Mutating a minibinder against the TrpR-like protein YerC/YecD

The target is the bacterial TrpR-like protein YerC/YecD.

Target sequence: MPHVSKRKLDKLKEEELVHSFNLVLAKISNEKEMQDFLGSLLTITERVMLAKRLAIAILLKEGISQNRISSALNVTQATVSRMQLFLEVRGQGYNIAFKKLISEKILAEFKKYLLKLASYSIRAAGGYVKPEII

Starting binder: DNEREYLIEQYEEAMEKANSFSERAIRKARSGEGSKDEIERLADKADYWFDVADEYLEQIRNV

Predicted complex (target, then binder):
Amino acid sequence: MPHVSKRKLDKLKEEELVHSFNLVLAKISNEKEMQDFLGSLLTITERVMLAKRLAIAILLKEGISQNRISSALNVTQATVSRMQLFLEVRGQGYNIAFKKLISEKILAEFKKYLLKLASYSIRAAGGYVKPEII
Amino acid sequence: DNEREYLIEQYEEAMEKANSFSERAIRKARSGEGSKDEIERLADKADYWFDVADEYLEQIRNV
């Protein structure tokens, strides 16, 4: 559990821990190694939630409505609204991921999958929207 | 059931507060008006009320 207690470490120690963590991530050079590392570091639930946060950010960037994102990914409206706020105020780091999604074919397939997931309930004839999402 | 209805009302109030602070922070961030500290304080208030809303939503699920 990556939960940090409400008692703070000394600020210098926290900065050293975060810096070291970033260095470890930066040294992992491929998807297989990253999958093995994150699979050991995080629970399945934690990995799913991090993947959903990235998916929400991508869908928001593409202009998908918050209600549709909430339904498509089975996340609360608060979760989607928090991501919108985060992107506007603190979201500069996500611009790295967005550039990669544009520039790399493999990641572009992930974006297409997300867009398909968000839109599949809209394909009712005559523009009628189905409320259910798998 | 009175408990479920109370929790739903508390959830809706928390979401309204969260969205109010969130919209103010987003507006200032987009416009370039307001200091970084002011925008961060608004965002922190929004996060607080989003946490409250999610806590009530969890309680609704358990009723």

Every structure and binding effect here is a computer prediction, not a measurement.

The first variant makes Arg30→Asn, Asp51→Trp and Leu57→Gln in the binder. Arg30 and Asp51 form salt bridges with the target's Glu88 and Arg82, and Leu57 rests against its Thr76. Predicted binding is essentially unchanged, so the starting design remains the incumbent, the best so far. Both bridges vanish, while Gln57 still meets Thr76, suggesting that neither charge pair is essential here.

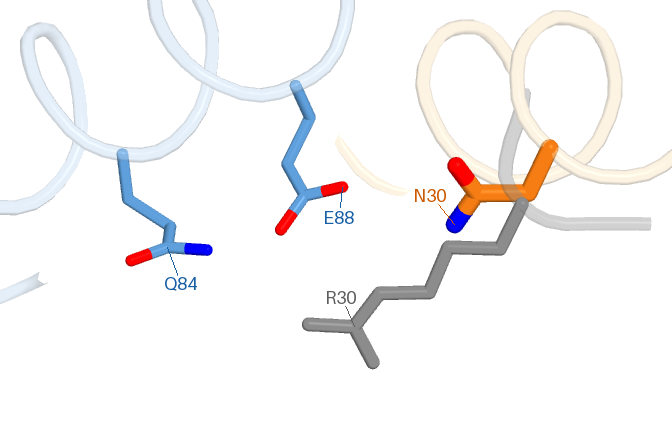
Arg30→Asn beside Gln84 and Glu88, with the old side chain gray, the new one orange and target residues blue. In every panel, a dashed line is a polar contact in that particular model; some don't hold up in repeat predictions, and the text doesn't count them.

Next come Met15→Asn, Arg30→Leu and Ile39→Thr. Met15 lies against the target's Gln77 and Ala78, Arg30 pairs with Glu88, and Ile39 contacts Val89. The variant is a poorer predicted binder, with no reliable placement on the target. Since Arg30 could be replaced before, the likelier cause is making two hydrophobic contacts polar.

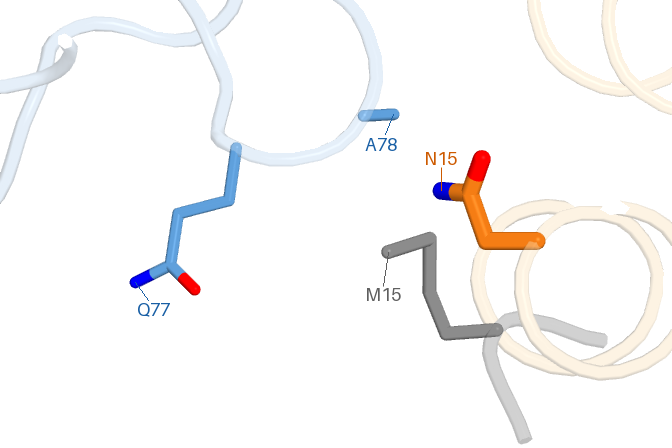
Met15→Asn near the target's Gln77 and Ala78.

Met15→Leu, Ala29→Met and Glu40→Gln alter the same methionine, an alanine that grazes the target's Glu88 and Val89, and a salt bridge to its Arg90. The score is about level with the incumbent's. Leu15 keeps the Ala78 contact, Met29 and Gln40 hardly reach the target, and Leu57 leaves Thr76. Leucine seems an adequate nonpolar substitute at 15, but nothing is kept.

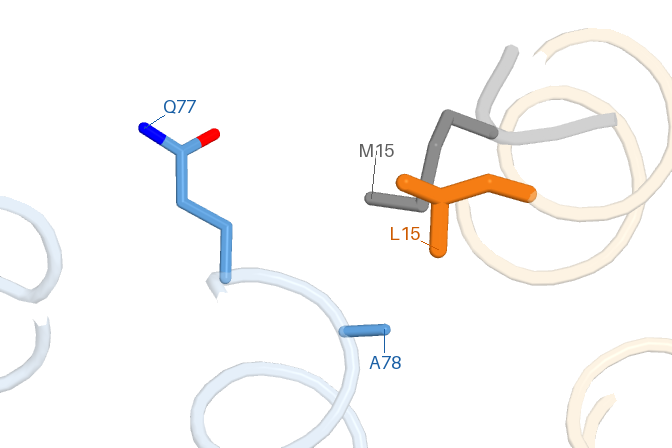
Met15→Leu with the target's Gln77 and Ala78.

Ala29→Lys with Glu40→Gln revisits that grazing alanine and the bridge to the target's Arg90. Predicted binding is again much the same, and the incumbent stays. Lys29 only skims the surface, and both Gln40 and the binder's Asp44 lack a bridge to Arg90, so those pairings appear dispensable.

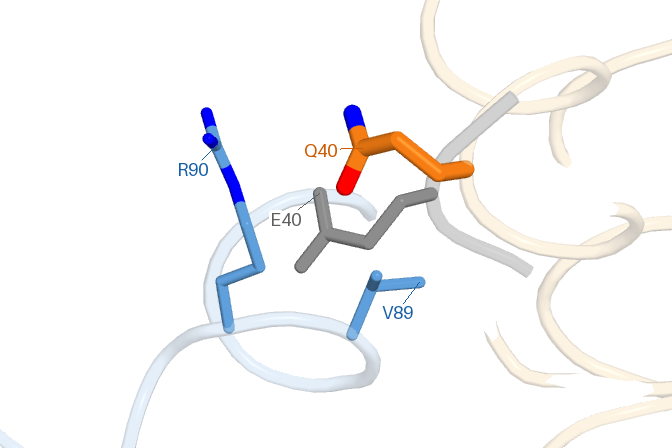
Glu40→Gln near the target's Val89 and Arg90.

Ile26→Asp and Glu40→Asp replace an isoleucine nestled against the target's Leu85 and Glu88 and shorten the partner of Arg90. This variant is inferior by the score, and its pose is uncertain. Asp26 would put a negative charge beside both a leucine and another acid, a plausible penalty, though Asp40 may contribute.

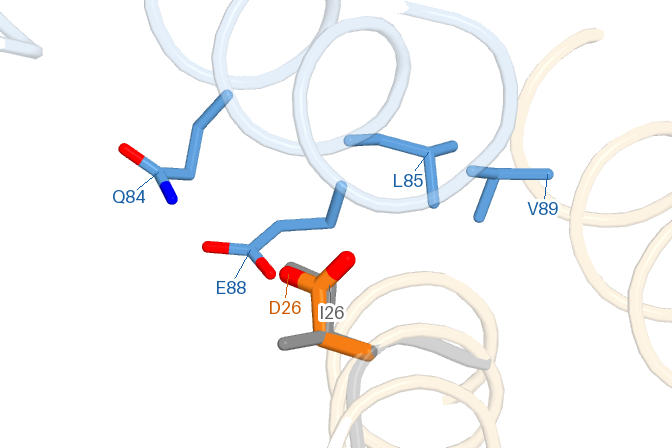
Ile26→Asp, overlaid on the earlier design's pose, among the target's Gln84, Leu85, Glu88 and Val89.

In Met15→Phe with Phe50→Val, the methionine covers the target's Gln77 and Ala78, while the phenylalanine spans Ala78, Ser81 and Arg82. Predicted binding is weaker, and no dependable complex emerges. Valine probably cannot fill the ring's space, and a new ring at 15 evidently does not compensate.

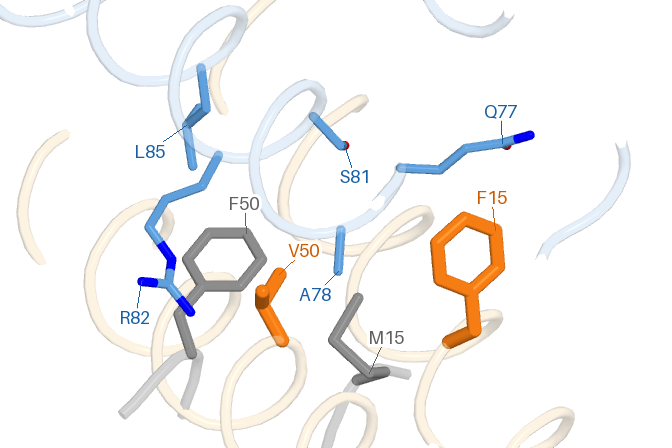
Phe50→Val and Met15→Phe along the target's Gln77, Ala78, Ser81, Arg82 and Leu85.

Ser22→Phe, Ala25→Trp and Ala29→Leu enlarge three residues on the binder's first helix. Ser22 touches the target's Leu85, Ala25 brushes Leu85 and Val89, and Ala29 brushes Glu88 and Val89. The result is a poorer predicted binder without a settled pose. Position 29 has accepted long side chains, so crowding by the two rings is the more likely explanation.

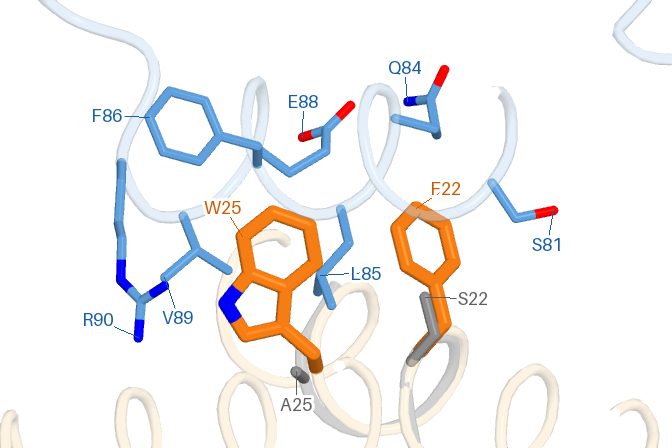
Ala25→Trp and Ser22→Phe, overlaid on the earlier design's pose, near the target's Ser81, Leu85 and Val89.

Ile26→Asn and Glu40→His again change the binder's contact with the target's Leu85 and Glu88 and its bridge to Arg90. By the score the variant is inferior, with no trustworthy docking position. Asparagine is neutral, so the trouble at 26 may be lost hydrophobic surface as well as charge.

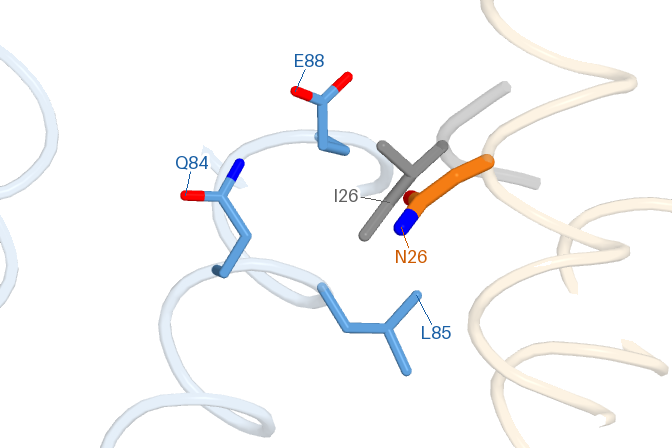
Ile26→Asn facing the target's Gln84, Leu85 and Glu88.

Another variant combines Ile26→Val, Ala29→Gly and Glu40→Gln, at positions facing the target's Leu85, Glu88, Val89 and Arg90. Predicted binding weakens and the pose becomes doubtful. Gln40 was tolerated twice, which points to the other mutations: valine offers less surface, and glycine removes a methyl group and can loosen a helix.

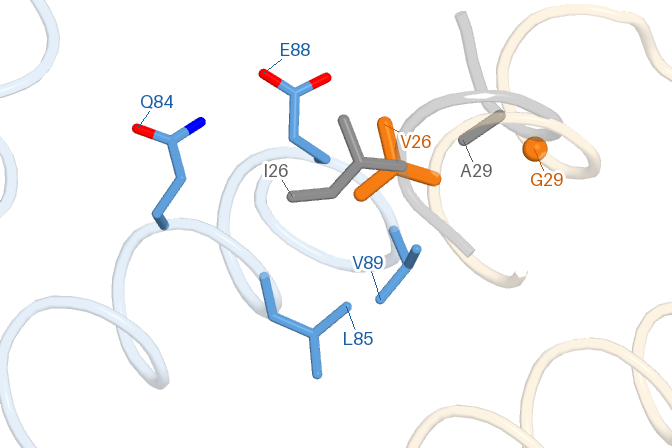
Ile26→Val and Ala29→Gly opposite the target's Gln84, Leu85, Glu88 and Val89.

Then come Lys36→Arg and Asp54→Val. Lys36 has no consistent partner, while Asp54 hydrogen-bonds to the target's Thr76 and bridges to Arg82. Predicted binding is far stronger, and this becomes the incumbent. Arg36 lies against Val89 and hydrogen-bonds to its backbone. Val54 and Leu57 meet the target's Ile133, and the binder's Arg61 reaches Lys130 and the backbone of Pro131. Despite lost contacts to Gln77 and Ala78, the interface extends at both ends, which probably explains the gain, though the mutations cannot be credited separately.

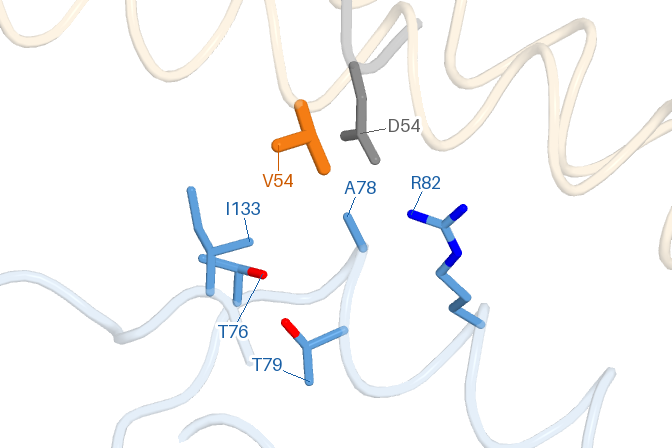
Asp54→Val with the target's Thr76, Ala78, Thr79, Arg82 and Ile133.

On this background, Ile26→Val, Asp51→Gln and Arg61→Glu alter the contact with the target's Gln84, Leu85 and Glu88, a bridge to Arg82, and the hold on Lys130, Pro131 and Ile133. The variant is a much poorer predicted binder and cannot be placed reliably. Glutamate cannot donate arginine's hydrogen bond to the backbone, and Val26 is again suspect.

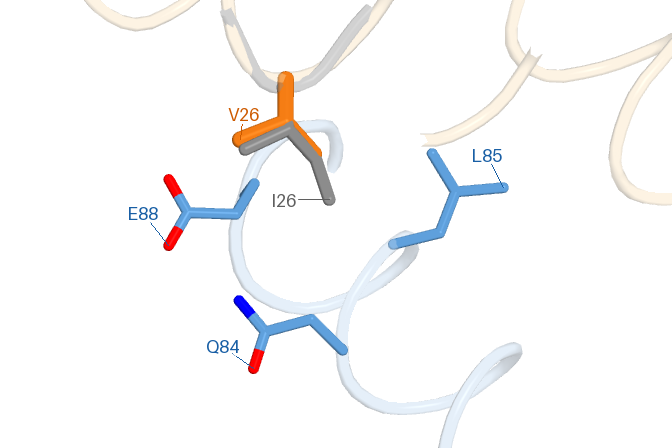
Ile26→Val next to the target's Gln84, Leu85 and Glu88.

Ser22→Phe, Arg30→Gln and Asp51→Asn change the serine against the target's Leu85 and the partners of Glu88 and Arg82. Predicted binding is far weaker, with the binding mode unresolved. The starting design could spare both bridges, so Phe22 seems the likeliest cause, perhaps for lack of room.

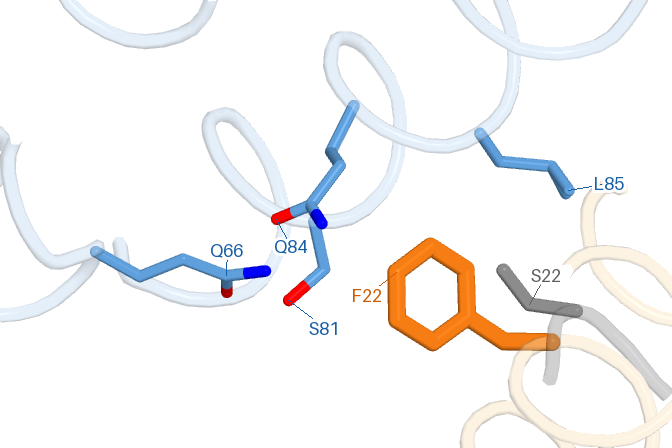
Ser22→Phe among the target's Gln66, Ser81, Gln84 and Leu85.

With Asn19→His and Glu40→Asp, the old residues graze the target's Ser81 and bridge to Arg90, respectively. The variant is greatly inferior by the score. Yet His19 hydrogen-bonds to Ser81, Asp40 keeps the bridge, and Phe50 regains Ala78. The binder's Asp47 loses its Arg90 bridge and a backbone hydrogen bond with Arg82, and Ile26 leaves Gln84, but these shifts do not clearly explain so large a drop.

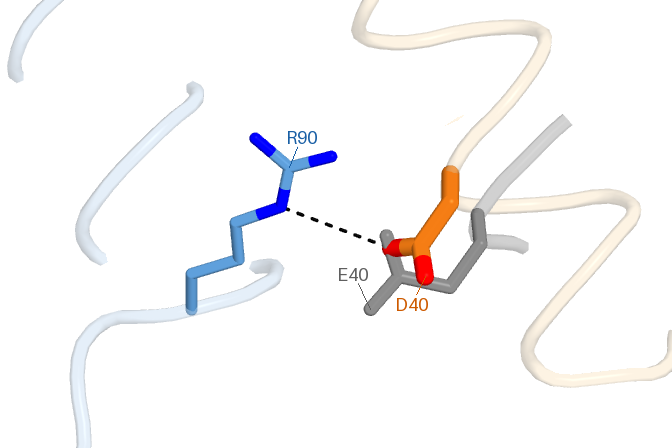
Glu40→Asp beside the target's Arg90.

Asp47→Tyr, Val54→Asp and Leu57→Val all sit on the binder's second helix. Asp47 pairs with the target's Arg82 and Arg90, Val54 touches Ile133, and Leu57 touches Thr76 and Ile133. This is a better predicted binder and takes over as incumbent. Tyr47 lies against Arg82 and Leu85, the restored Asp54 recovers Thr76 and Arg82, and Val57 just brushes Thr76. Broad ring contact may be worth more than the exposed bridges lost, although no variant tests it alone. The reversal at 54 also hints that Arg36 mattered in the earlier gain.

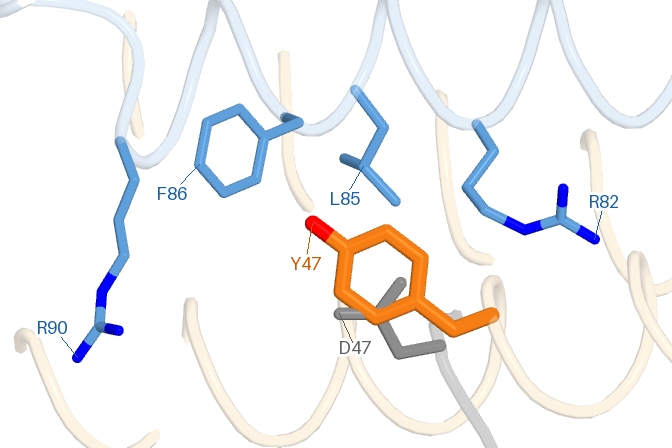
Asp47→Tyr with the target's Arg82, Leu85, Phe86 and Arg90.

Ala29→Val and Ala46→Gly change two alanines that only skim the target, at Glu88 and Leu85 respectively. Predicted binding is stronger, and both mutations join the incumbent. Val29 fits against Val89, while Gly46 remains marginal. Elsewhere, the binder's Ala43 reaches Val89, Tyr47 reaches Phe86 and Tyr11 reaches Ile133. A compact branched side chain may suit 29 where longer ones added nothing, and glycine may let the helix settle closer.

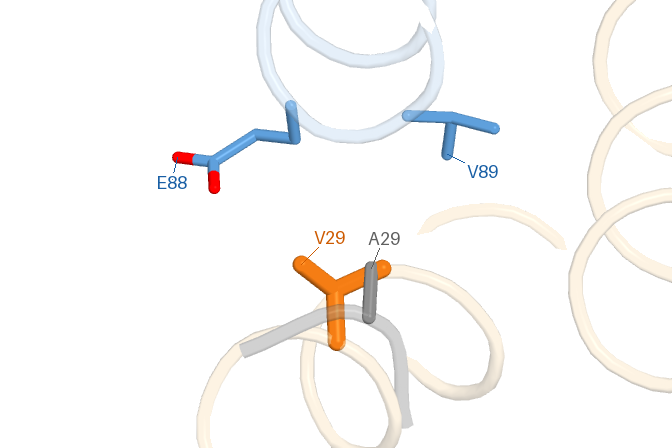
Ala29→Val near the target's Glu88 and Val89.

Met15→Val and Phe50→Val shrink the binder's contact with the target's Ala78 and the ring across Ala78, Ser81 and Arg82. The variant is far inferior by the score and has no convincing pose. Both variants with Val50 lose ground, suggesting that the ring matters, though both also change Met15.

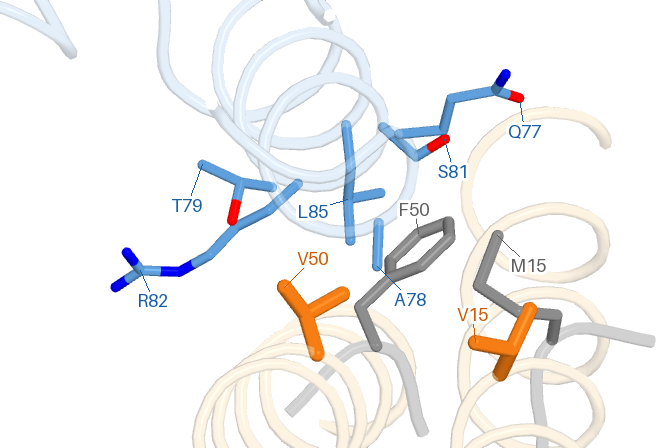
Phe50→Val and Met15→Val around the target's Ala78, Ser81 and Arg82.

Ile26→Ser and Glu40→Lys replace the isoleucine on the target's Leu85 and Glu88 and a glutamate now only grazing Val89 and Arg90. Predicted binding is much weaker. Ser26 hydrogen-bonds to Glu88 but gives up Leu85, and Lys40 finds no lasting partner. The binder also loses Arg30's salt bridge, Arg36's backbone hydrogen bond and Tyr11's contact with Ile133. One polar bond apparently cannot replace hydrophobic cover, and Arg90 may repel the lysine.

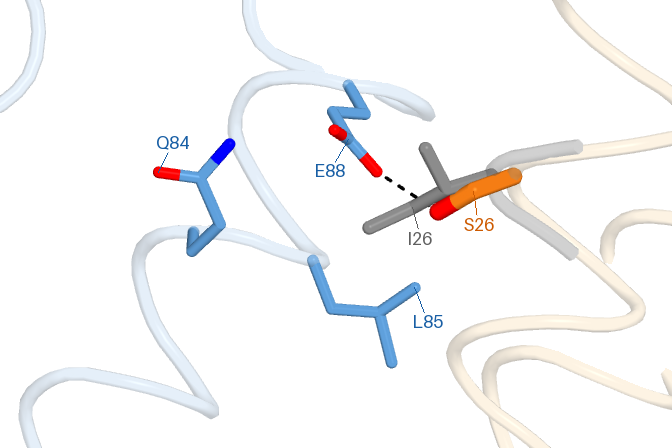
Ile26→Ser against the target's Gln84, Leu85 and Glu88.

The best design overall carries Ala29→Val, Lys36→Arg, Ala46→Gly, Asp47→Tyr and Leu57→Val, with Asp54 back as it began. It is a far better predicted binder than the start, and its interface is modelled with confidence.

Final binder: DNEREYLIEQYEEAMEKANSFSERAIRKVRSGEGSRDEIERLADKGYYWFDVADEYVEQIRNV

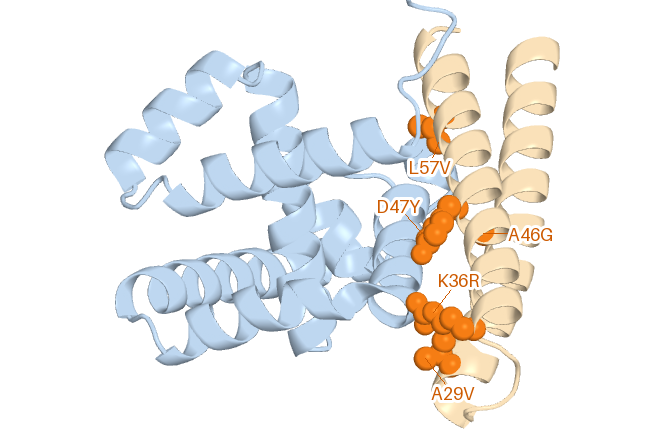
The final complex, with the target pale blue, the binder pale orange and side chains that differ from the start as orange spheres.

The predictions favor a binder that covers the target's helix from Ala78 to Val89 with well-fitted, mostly nonpolar side chains. That means methionine or leucine at binder position 15 over Ala78, a ring at 50 across Ser81 and Arg82, and tyrosine at 47 against Arg82, Leu85 and Phe86. Leu85 suits Ile26 alongside the small Ser22 and Ala43, while Val89 suits Val29, Ile39 and an Arg36 that bonds to its backbone. At the other end, Asp54 hydrogen-bonds to the target's Thr76 and Thr79, and Tyr11 meets Ile133.

The salt bridges to the target's Glu88, Arg82 and Arg90 look more negotiable. The predictions argue against smaller or polar residues at binder position 26, valine at 50, bulky rings at 22 or 25, and polar replacements at 15 or 39, with the caution that each was tested only alongside other mutations.